Client: The target is the bacterial UPF0102 protein AMK73_00335, with this sequence: MGRRGEREAADHLKRLGYTILERNYRIRQGEIDLVAFRDGVLAFVEVRAQTEPAMVDALYTITRRKQRRIIKAAQTYVALNAVERGEVELRFDVVAVLFNDRGQRRDIRHIEGAFQETPKGFT

The starting design is a 63-residue minibinder: MRGRIRLKFNPRFRLYLKEFADFLKFIDDLKKKTDGEDADKLFDAIEDKYTDFFSDIWYLFVQ

The predicted pose of the binder on its target:
């Protein structure tokens, strides 16, 4: 289910014109499901997938602990891979994928900028 | 656009990113050259501490 949700999310992003730069980017301190790039924007994407019946609103909520893990992974990615780009915009997105109980995709939603980088001391 | 942060790779930020990348490569190389669960745990703790430090410094450049 998760691997399939990530494939659906990646295909959706490709249809929107994104290039998928990484899948399942992992460091000790965090992970990013997809790293995508379009028009100068690095989108760090968390993929959420559930089967009906599901609480759809829960698909969009990302805990602050999870946000910090994604942010650390994104900072690491930038340090190791993006220095040569000159100028780039960062964005943290959610792609929510809903399947019916027969495993068919019923819906896919892309929330751009679902959360923002914040220093550790802010709440 | 909401949720976007523009990064300009000015010389100070480039130096910061290089130091961050160099640290990550350094600790990874050390972990590859050592054996033992206790050594791995020590390097993991060092890595975590300094990754937090670099993450805190990051925000001096993106404000």

How does it sit?

Consultant: Every structure and outcome here is a model's prediction, untested by experiment. The binder's strand pairs backbone to backbone with the target's strand around Val88 and Leu90. Its first helix lays Leu17, Phe20 and Leu24 against the target helix running through Gln75 to Leu80. Its second helix offers aspartates to target Arg28 and Lys72, and Trp58 to target Gln75, Val78 and Glu117.

Client: What happens with isoleucine 5 to tyrosine and arginine 6 to lysine, on the binder's strand?

Consultant: Predicted affinity is about the same, so the start remains the current lead. Tyr5 keeps the backbone pairing, adds packing against target Leu90 and hydrogen-bonds to Glu117. Lys6 loses the arginine's salt bridges to target Glu87 and Glu89. Gain and loss may cancel.

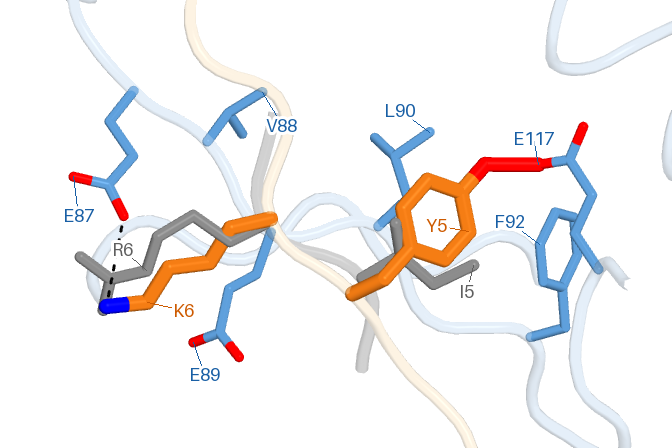
Isoleucine 5 to tyrosine and arginine 6 to lysine near target Glu87, Glu89, Leu90 and Glu117, with old side chains gray, new ones orange and target residues blue. Dashes in these pictures mark polar contacts in a single prediction; the description keeps to bonds found in a majority of the models.

Client: And isoleucine 5 to methionine with leucine 24 to alanine?

Consultant: This design has lower predicted affinity and is dropped. Met5 still pairs with target Leu90 but no longer packs against Glu117. In the first helix, Ala24 seems too short to reach target Thr76 and Leu80 as leucine does. Either edit could be responsible.

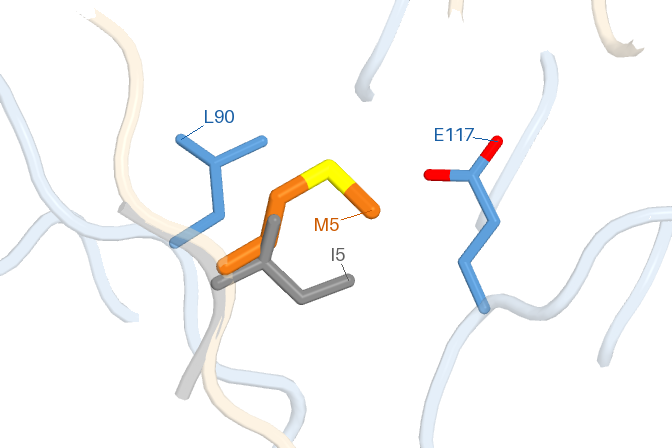
Isoleucine 5 to methionine beside target Leu90 and Glu117.

Client: How about arginine 6 to glutamate with leucine 7 to tyrosine?

Consultant: Predicted affinity hardly moves, and neither is kept. Glu6 gives up the salt bridges and only grazes the target's acidic strand. Tyr7 stops packing against target Val88 but hydrogen-bonds to Glu117, perhaps compensating.

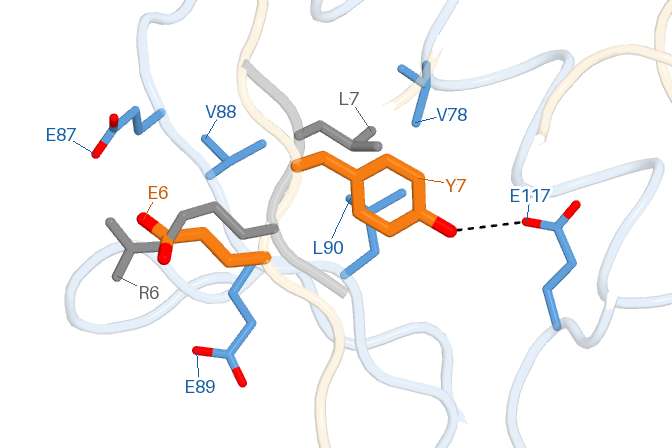
Arginine 6 to glutamate and leucine 7 to tyrosine near target Glu87, Val88, Glu89 and Glu117.

Client: What does threonine 51 to valine do in the second helix?

Consultant: Predicted affinity is higher, making this design the current lead. Threonine rests against target Gln29, while valine also reaches Lys72. Replacing a hydroxyl with a methyl probably suits the hydrocarbon stretches of those side chains. Binder Asp56 also gains a salt bridge to target Arg68 and binder Glu47 a hydrogen bond to Gln29, though binder Leu24 loses its packing.

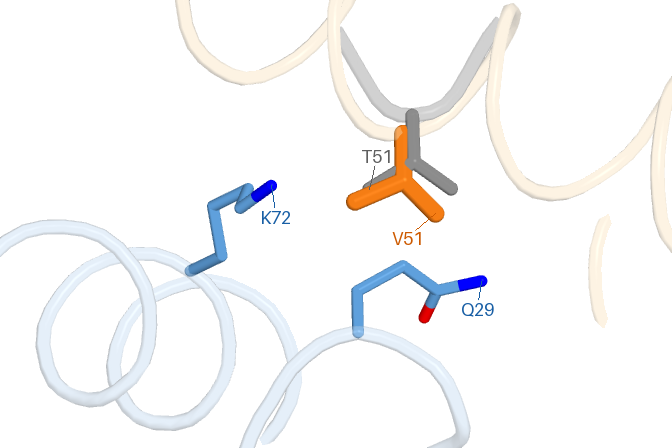
Threonine 51 to valine beside target Gln29 and Lys72.

Client: And aspartate 44 to asparagine, in the same helix?

Consultant: It leaves predicted affinity essentially unchanged, so the current lead stands. The neutral Asn44 loses the salt bridge to target Arg28 but still packs against it, suggesting that this charge is dispensable. Binder Leu24 regains contact with target Leu80.

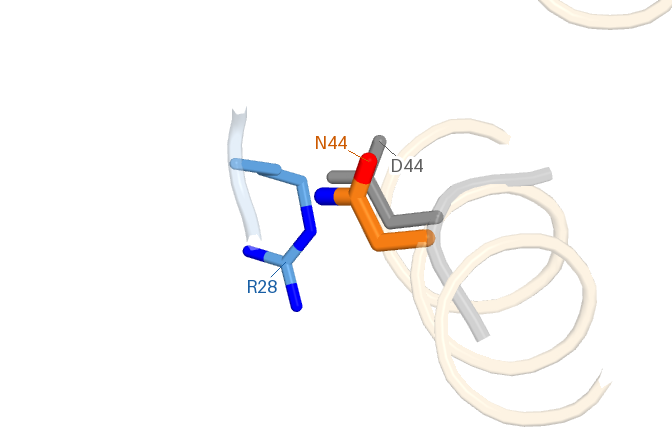
Aspartate 44 to asparagine beside target Arg28.

Client: What about glycine 3 to valine with serine 55 to glutamine?

Consultant: Predicted affinity is much lower, and both are discarded. In the opening loop, Val3 packs against target Gln116, which glycine only brushes. In the second helix, Gln55 keeps serine's hydrogen bond to target Gln75 but loses Arg68 and Lys72, and the salt bridge from binder Asp56 disappears. Glutamine may be too bulky, or the loop may need glycine's flexibility.

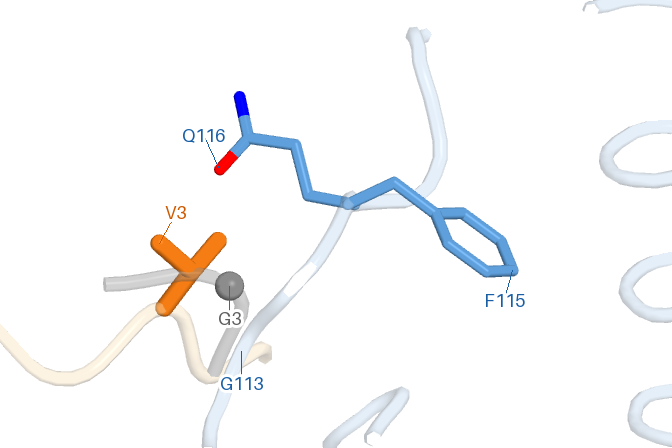
Glycine 3 to valine near target Gly113, Phe115 and Gln116.

Client: Suppose lysine 25 to tyrosine is paired with aspartate 44 to asparagine?

Consultant: The pair gives higher predicted affinity and becomes the current lead, alongside Val51. Lys25, in the first helix, scarcely meets target Leu80, whereas tyrosine packs against it. Asn44 again rests on target Arg28. Since that edit alone changes little, the likely source is Tyr25, whose ring suits a hydrophobic partner.

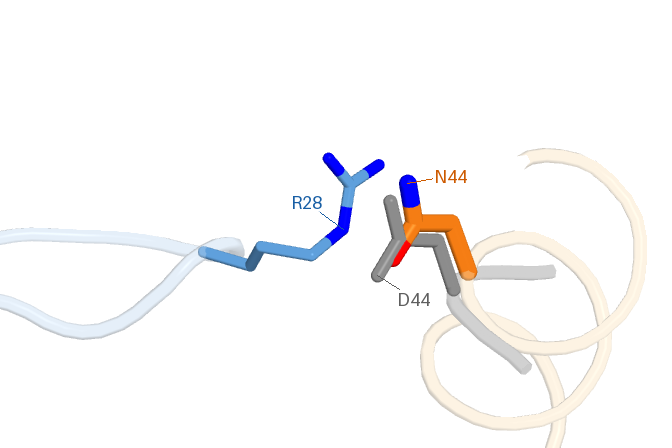
Aspartate 44 to asparagine next to target Arg28.

Client: How do arginine 2 to glutamate and isoleucine 5 to leucine fare?

Consultant: Predicted affinity stays level, and neither carries forward. Loop position 2 only skims the target with either charge. Leu5 keeps the backbone pairing and adds packing against target Leu90, without evident benefit.

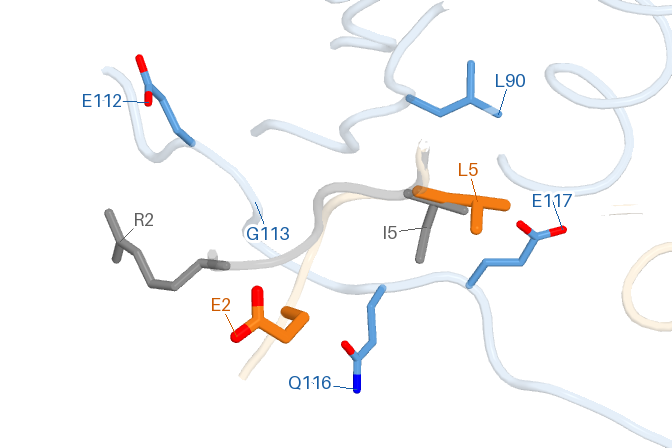
Arginine 2 to glutamate and isoleucine 5 to leucine near target Leu90, Gly113 and Gln116.

Client: And phenylalanine 9 to glutamate with tyrosine 59 to phenylalanine?

Consultant: Here predicted affinity is lower, so the current lead holds. Phe9, just past the strand, packs against target Val78, Val83 and Val88 and bonds to the backbone of Gly86. Glu9 keeps none of this. In the second helix, Phe59 extends tyrosine's packing on target Pro119 to Glu117 and Thr118. A charge facing the valines is the likelier culprit, though it is not isolated.

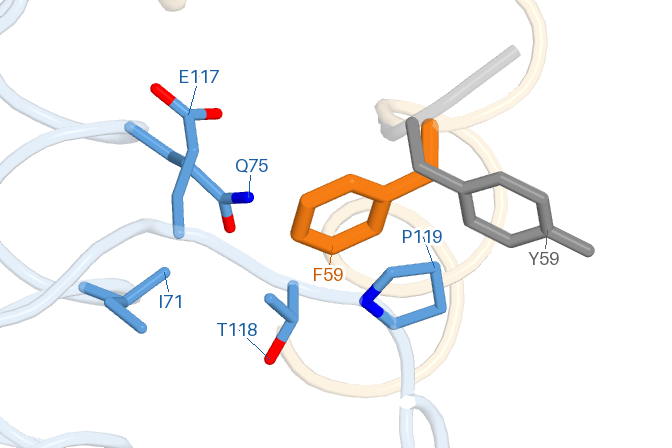
Tyrosine 59 to phenylalanine near target Glu117, Thr118 and Pro119.

Client: What follows from isoleucine 5 to glutamate and asparagine 44 to arginine?

Consultant: A far lower predicted affinity, so both are rejected. The binder shifts, Glu5 loses the backbone pairing with target Leu90, and binder Arg4 loses its salt bridge to Glu89. Arg44 still touches target Arg28, but brings positive charges together. Glu5, near target Glu117, may similarly be repelled.

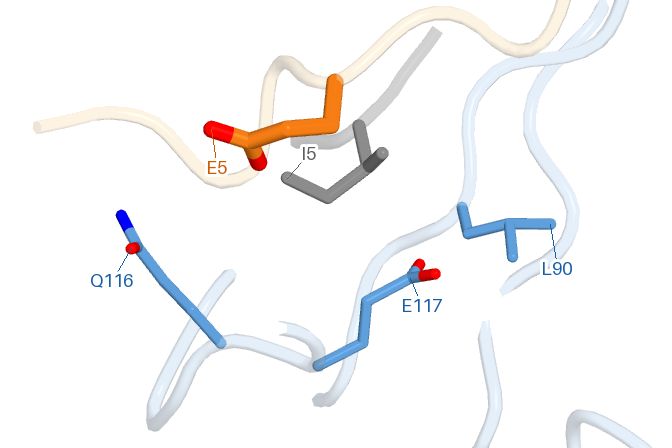
Isoleucine 5 to glutamate near target Leu90, Gln116 and Glu117.

Client: How about arginine 2 to proline with aspartate 40 to leucine?

Consultant: Predicted affinity comes out higher, and both join the current lead. The contacts do not explain it: Pro2 only grazes the target, much like arginine, and position 40 in the second helix has no lasting contact either way. Proline might stiffen the loop, or leucine favor the helix.

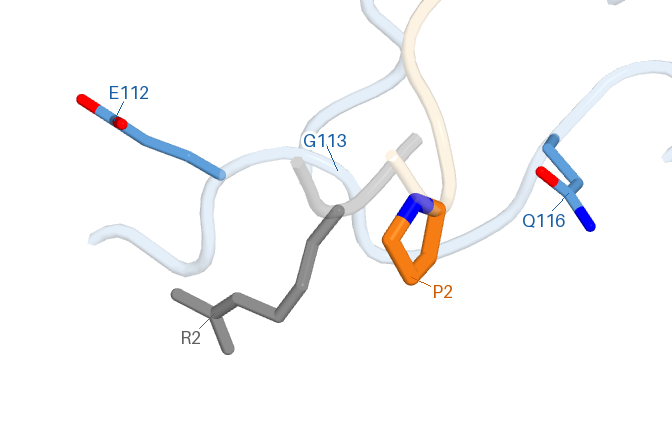
Arginine 2 to proline near target Glu112, Gly113 and Gln116.

Client: And lysine 8 to arginine with lysine 31 to isoleucine?

Consultant: Predicted affinity is far lower, and neither stays. On the strand, Arg8 packs against target Glu87 as lysine does. Ile31, in the first helix, removes a positive charge near target Arg28, which might seem helpful. Yet binder Leu17 loses target Val78, Phe20 loses Gln75, and Asp52 loses Arg68, hinting that the helices sit less well.

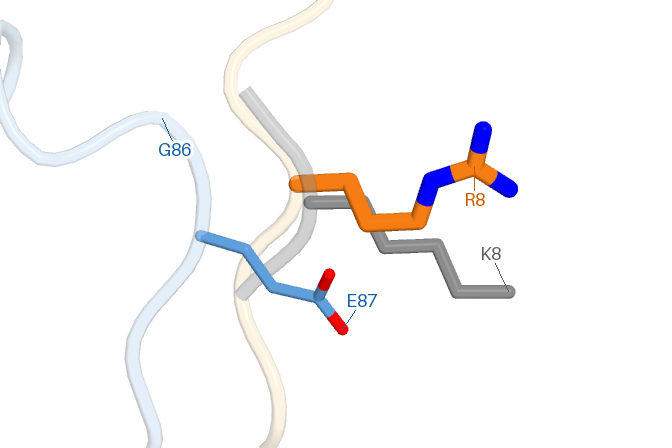
Lysine 8 to arginine beside target Gly86 and Glu87.

Client: What if lysine 8 to arginine comes with glutamate 47 to leucine?

Consultant: That design also has much lower predicted affinity and is set aside. Its position on the target is too uncertain to read new contacts. In the current lead, Glu47 of the second helix only brushes target Arg28 and Gln29, though its charge may suit that neighborhood.

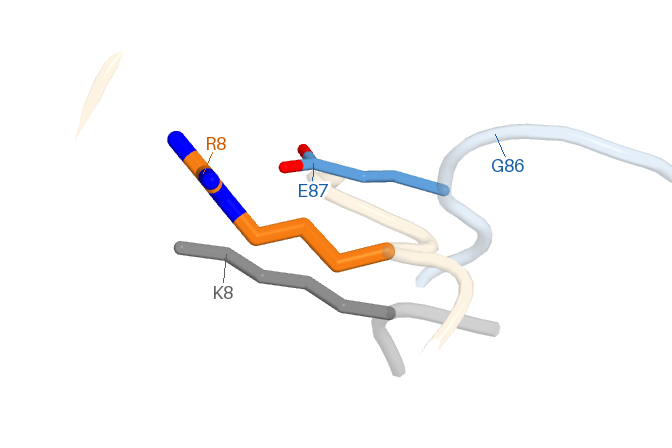
Lysine 8 to arginine near target Gly86 and Glu87, with the variant laid onto the earlier design's pose.

Client: What does aspartate 48 to isoleucine do?

Consultant: It makes predicted affinity lower, so aspartate stays. Asp48, in the second helix, forms a salt bridge with target Arg28 and a hydrogen bond with Gln29. Isoleucine packs against both and keeps a backbone hydrogen bond with Gln29, but cannot pair charges. Binder Asp52 and Asp56 also lose target Arg68. Packing appears a poor substitute for charge here.

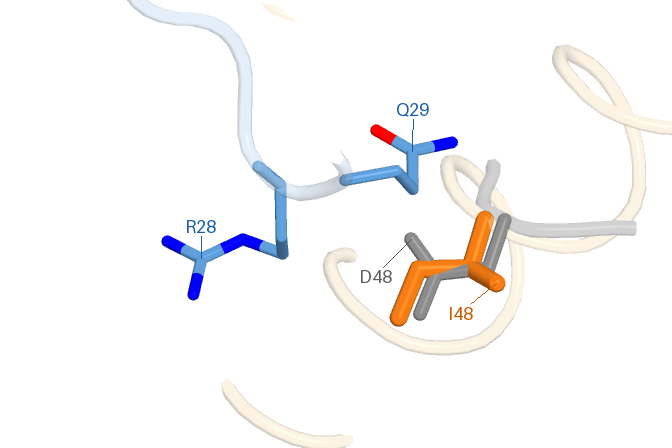
Aspartate 48 to isoleucine beside target Arg28 and Gln29.

Client: And alanine 21 to glutamate with leucine 24 to isoleucine, in the first helix?

Consultant: Predicted affinity is much lower, leaving the current lead in place. Glu21 presses a charged side chain against target Leu80, which alanine hardly reaches, while Ile24 largely loses leucine's contact there. Binder Asp52 also loses target Arg68. Both edits plausibly spoil the hydrophobic fit.

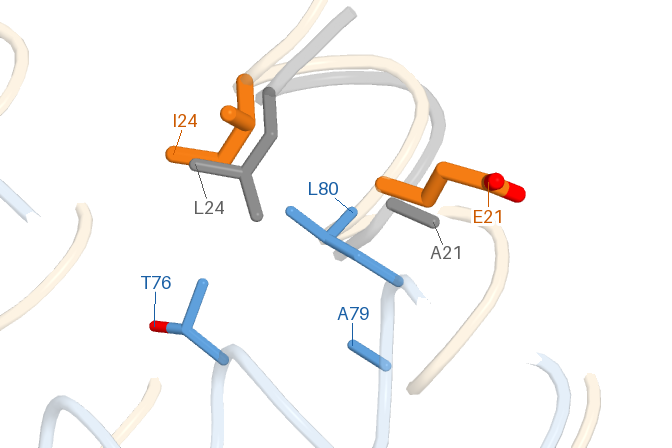
Alanine 21 to glutamate and leucine 24 to isoleucine near target Thr76, Ala79 and Leu80.

Client: How about lysine 8 to arginine with glycine 36 to serine?

Consultant: Predicted affinity is about equal, and neither is adopted. Arg8 adds a salt bridge to target Glu87, while loop position 36 stays clear of the target. Arginine thus seems tolerable, which points toward Ile31 and Leu47 in the earlier losses, although neither appears alone.

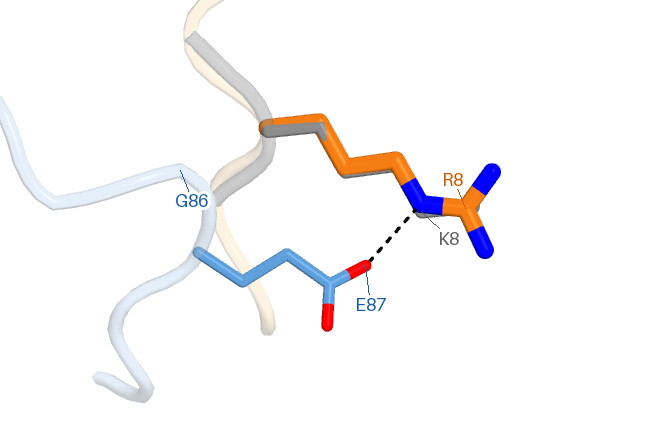
Lysine 8 to arginine next to target Gly86 and Glu87.

Client: Which design is best overall?

Consultant: The one carrying Pro2, Tyr25, Leu40, Asn44 and Val51. Its modelled interface is confident, and its predicted affinity is far higher than the start's: MPGRIRLKFNPRFRLYLKEFADFLYFIDDLKKKTDGEDALKLFNAIEDKYVDFFSDIWYLFVQ

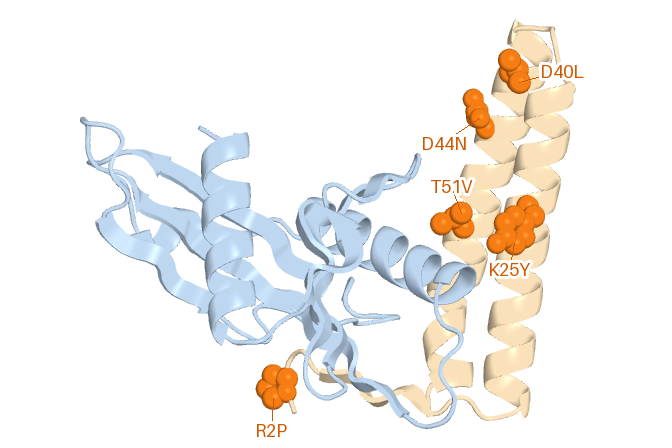
The final complex, with the target pale blue, the binder pale orange and side chains that differ from the start as orange spheres.

Client: So what does this target want from a binder?

Consultant: The predictions favor a strand paired with target Gly86, Val88 and Leu90, with uncharged, bulky residues at binder positions 5, 7 and 9. They favor a hydrophobic face on the first helix, where Leu17, Phe20, Leu24 and Tyr25 cover the target surface from Gln75 to Leu80.

On the second helix, they favor an acid at 48 for target Arg28 and valine at 51 against Gln29 and Lys72. The best design also keeps Asp52, Ser55 and Asp56 facing target Arg68, and Trp58 against Gln75, Val78 and Glu117. The salt bridges from binder positions 6 and 44 appear negotiable.

Avoid replacing Asp48 with a hydrophobic residue. With less certainty, since these edits come in pairs, the predictions also argue against glutamate at 5, 9 or 21, arginine at 44, enlarging Gly3 or Ser55, shrinking or reshaping Leu24, and making Lys31 or Glu47 hydrophobic.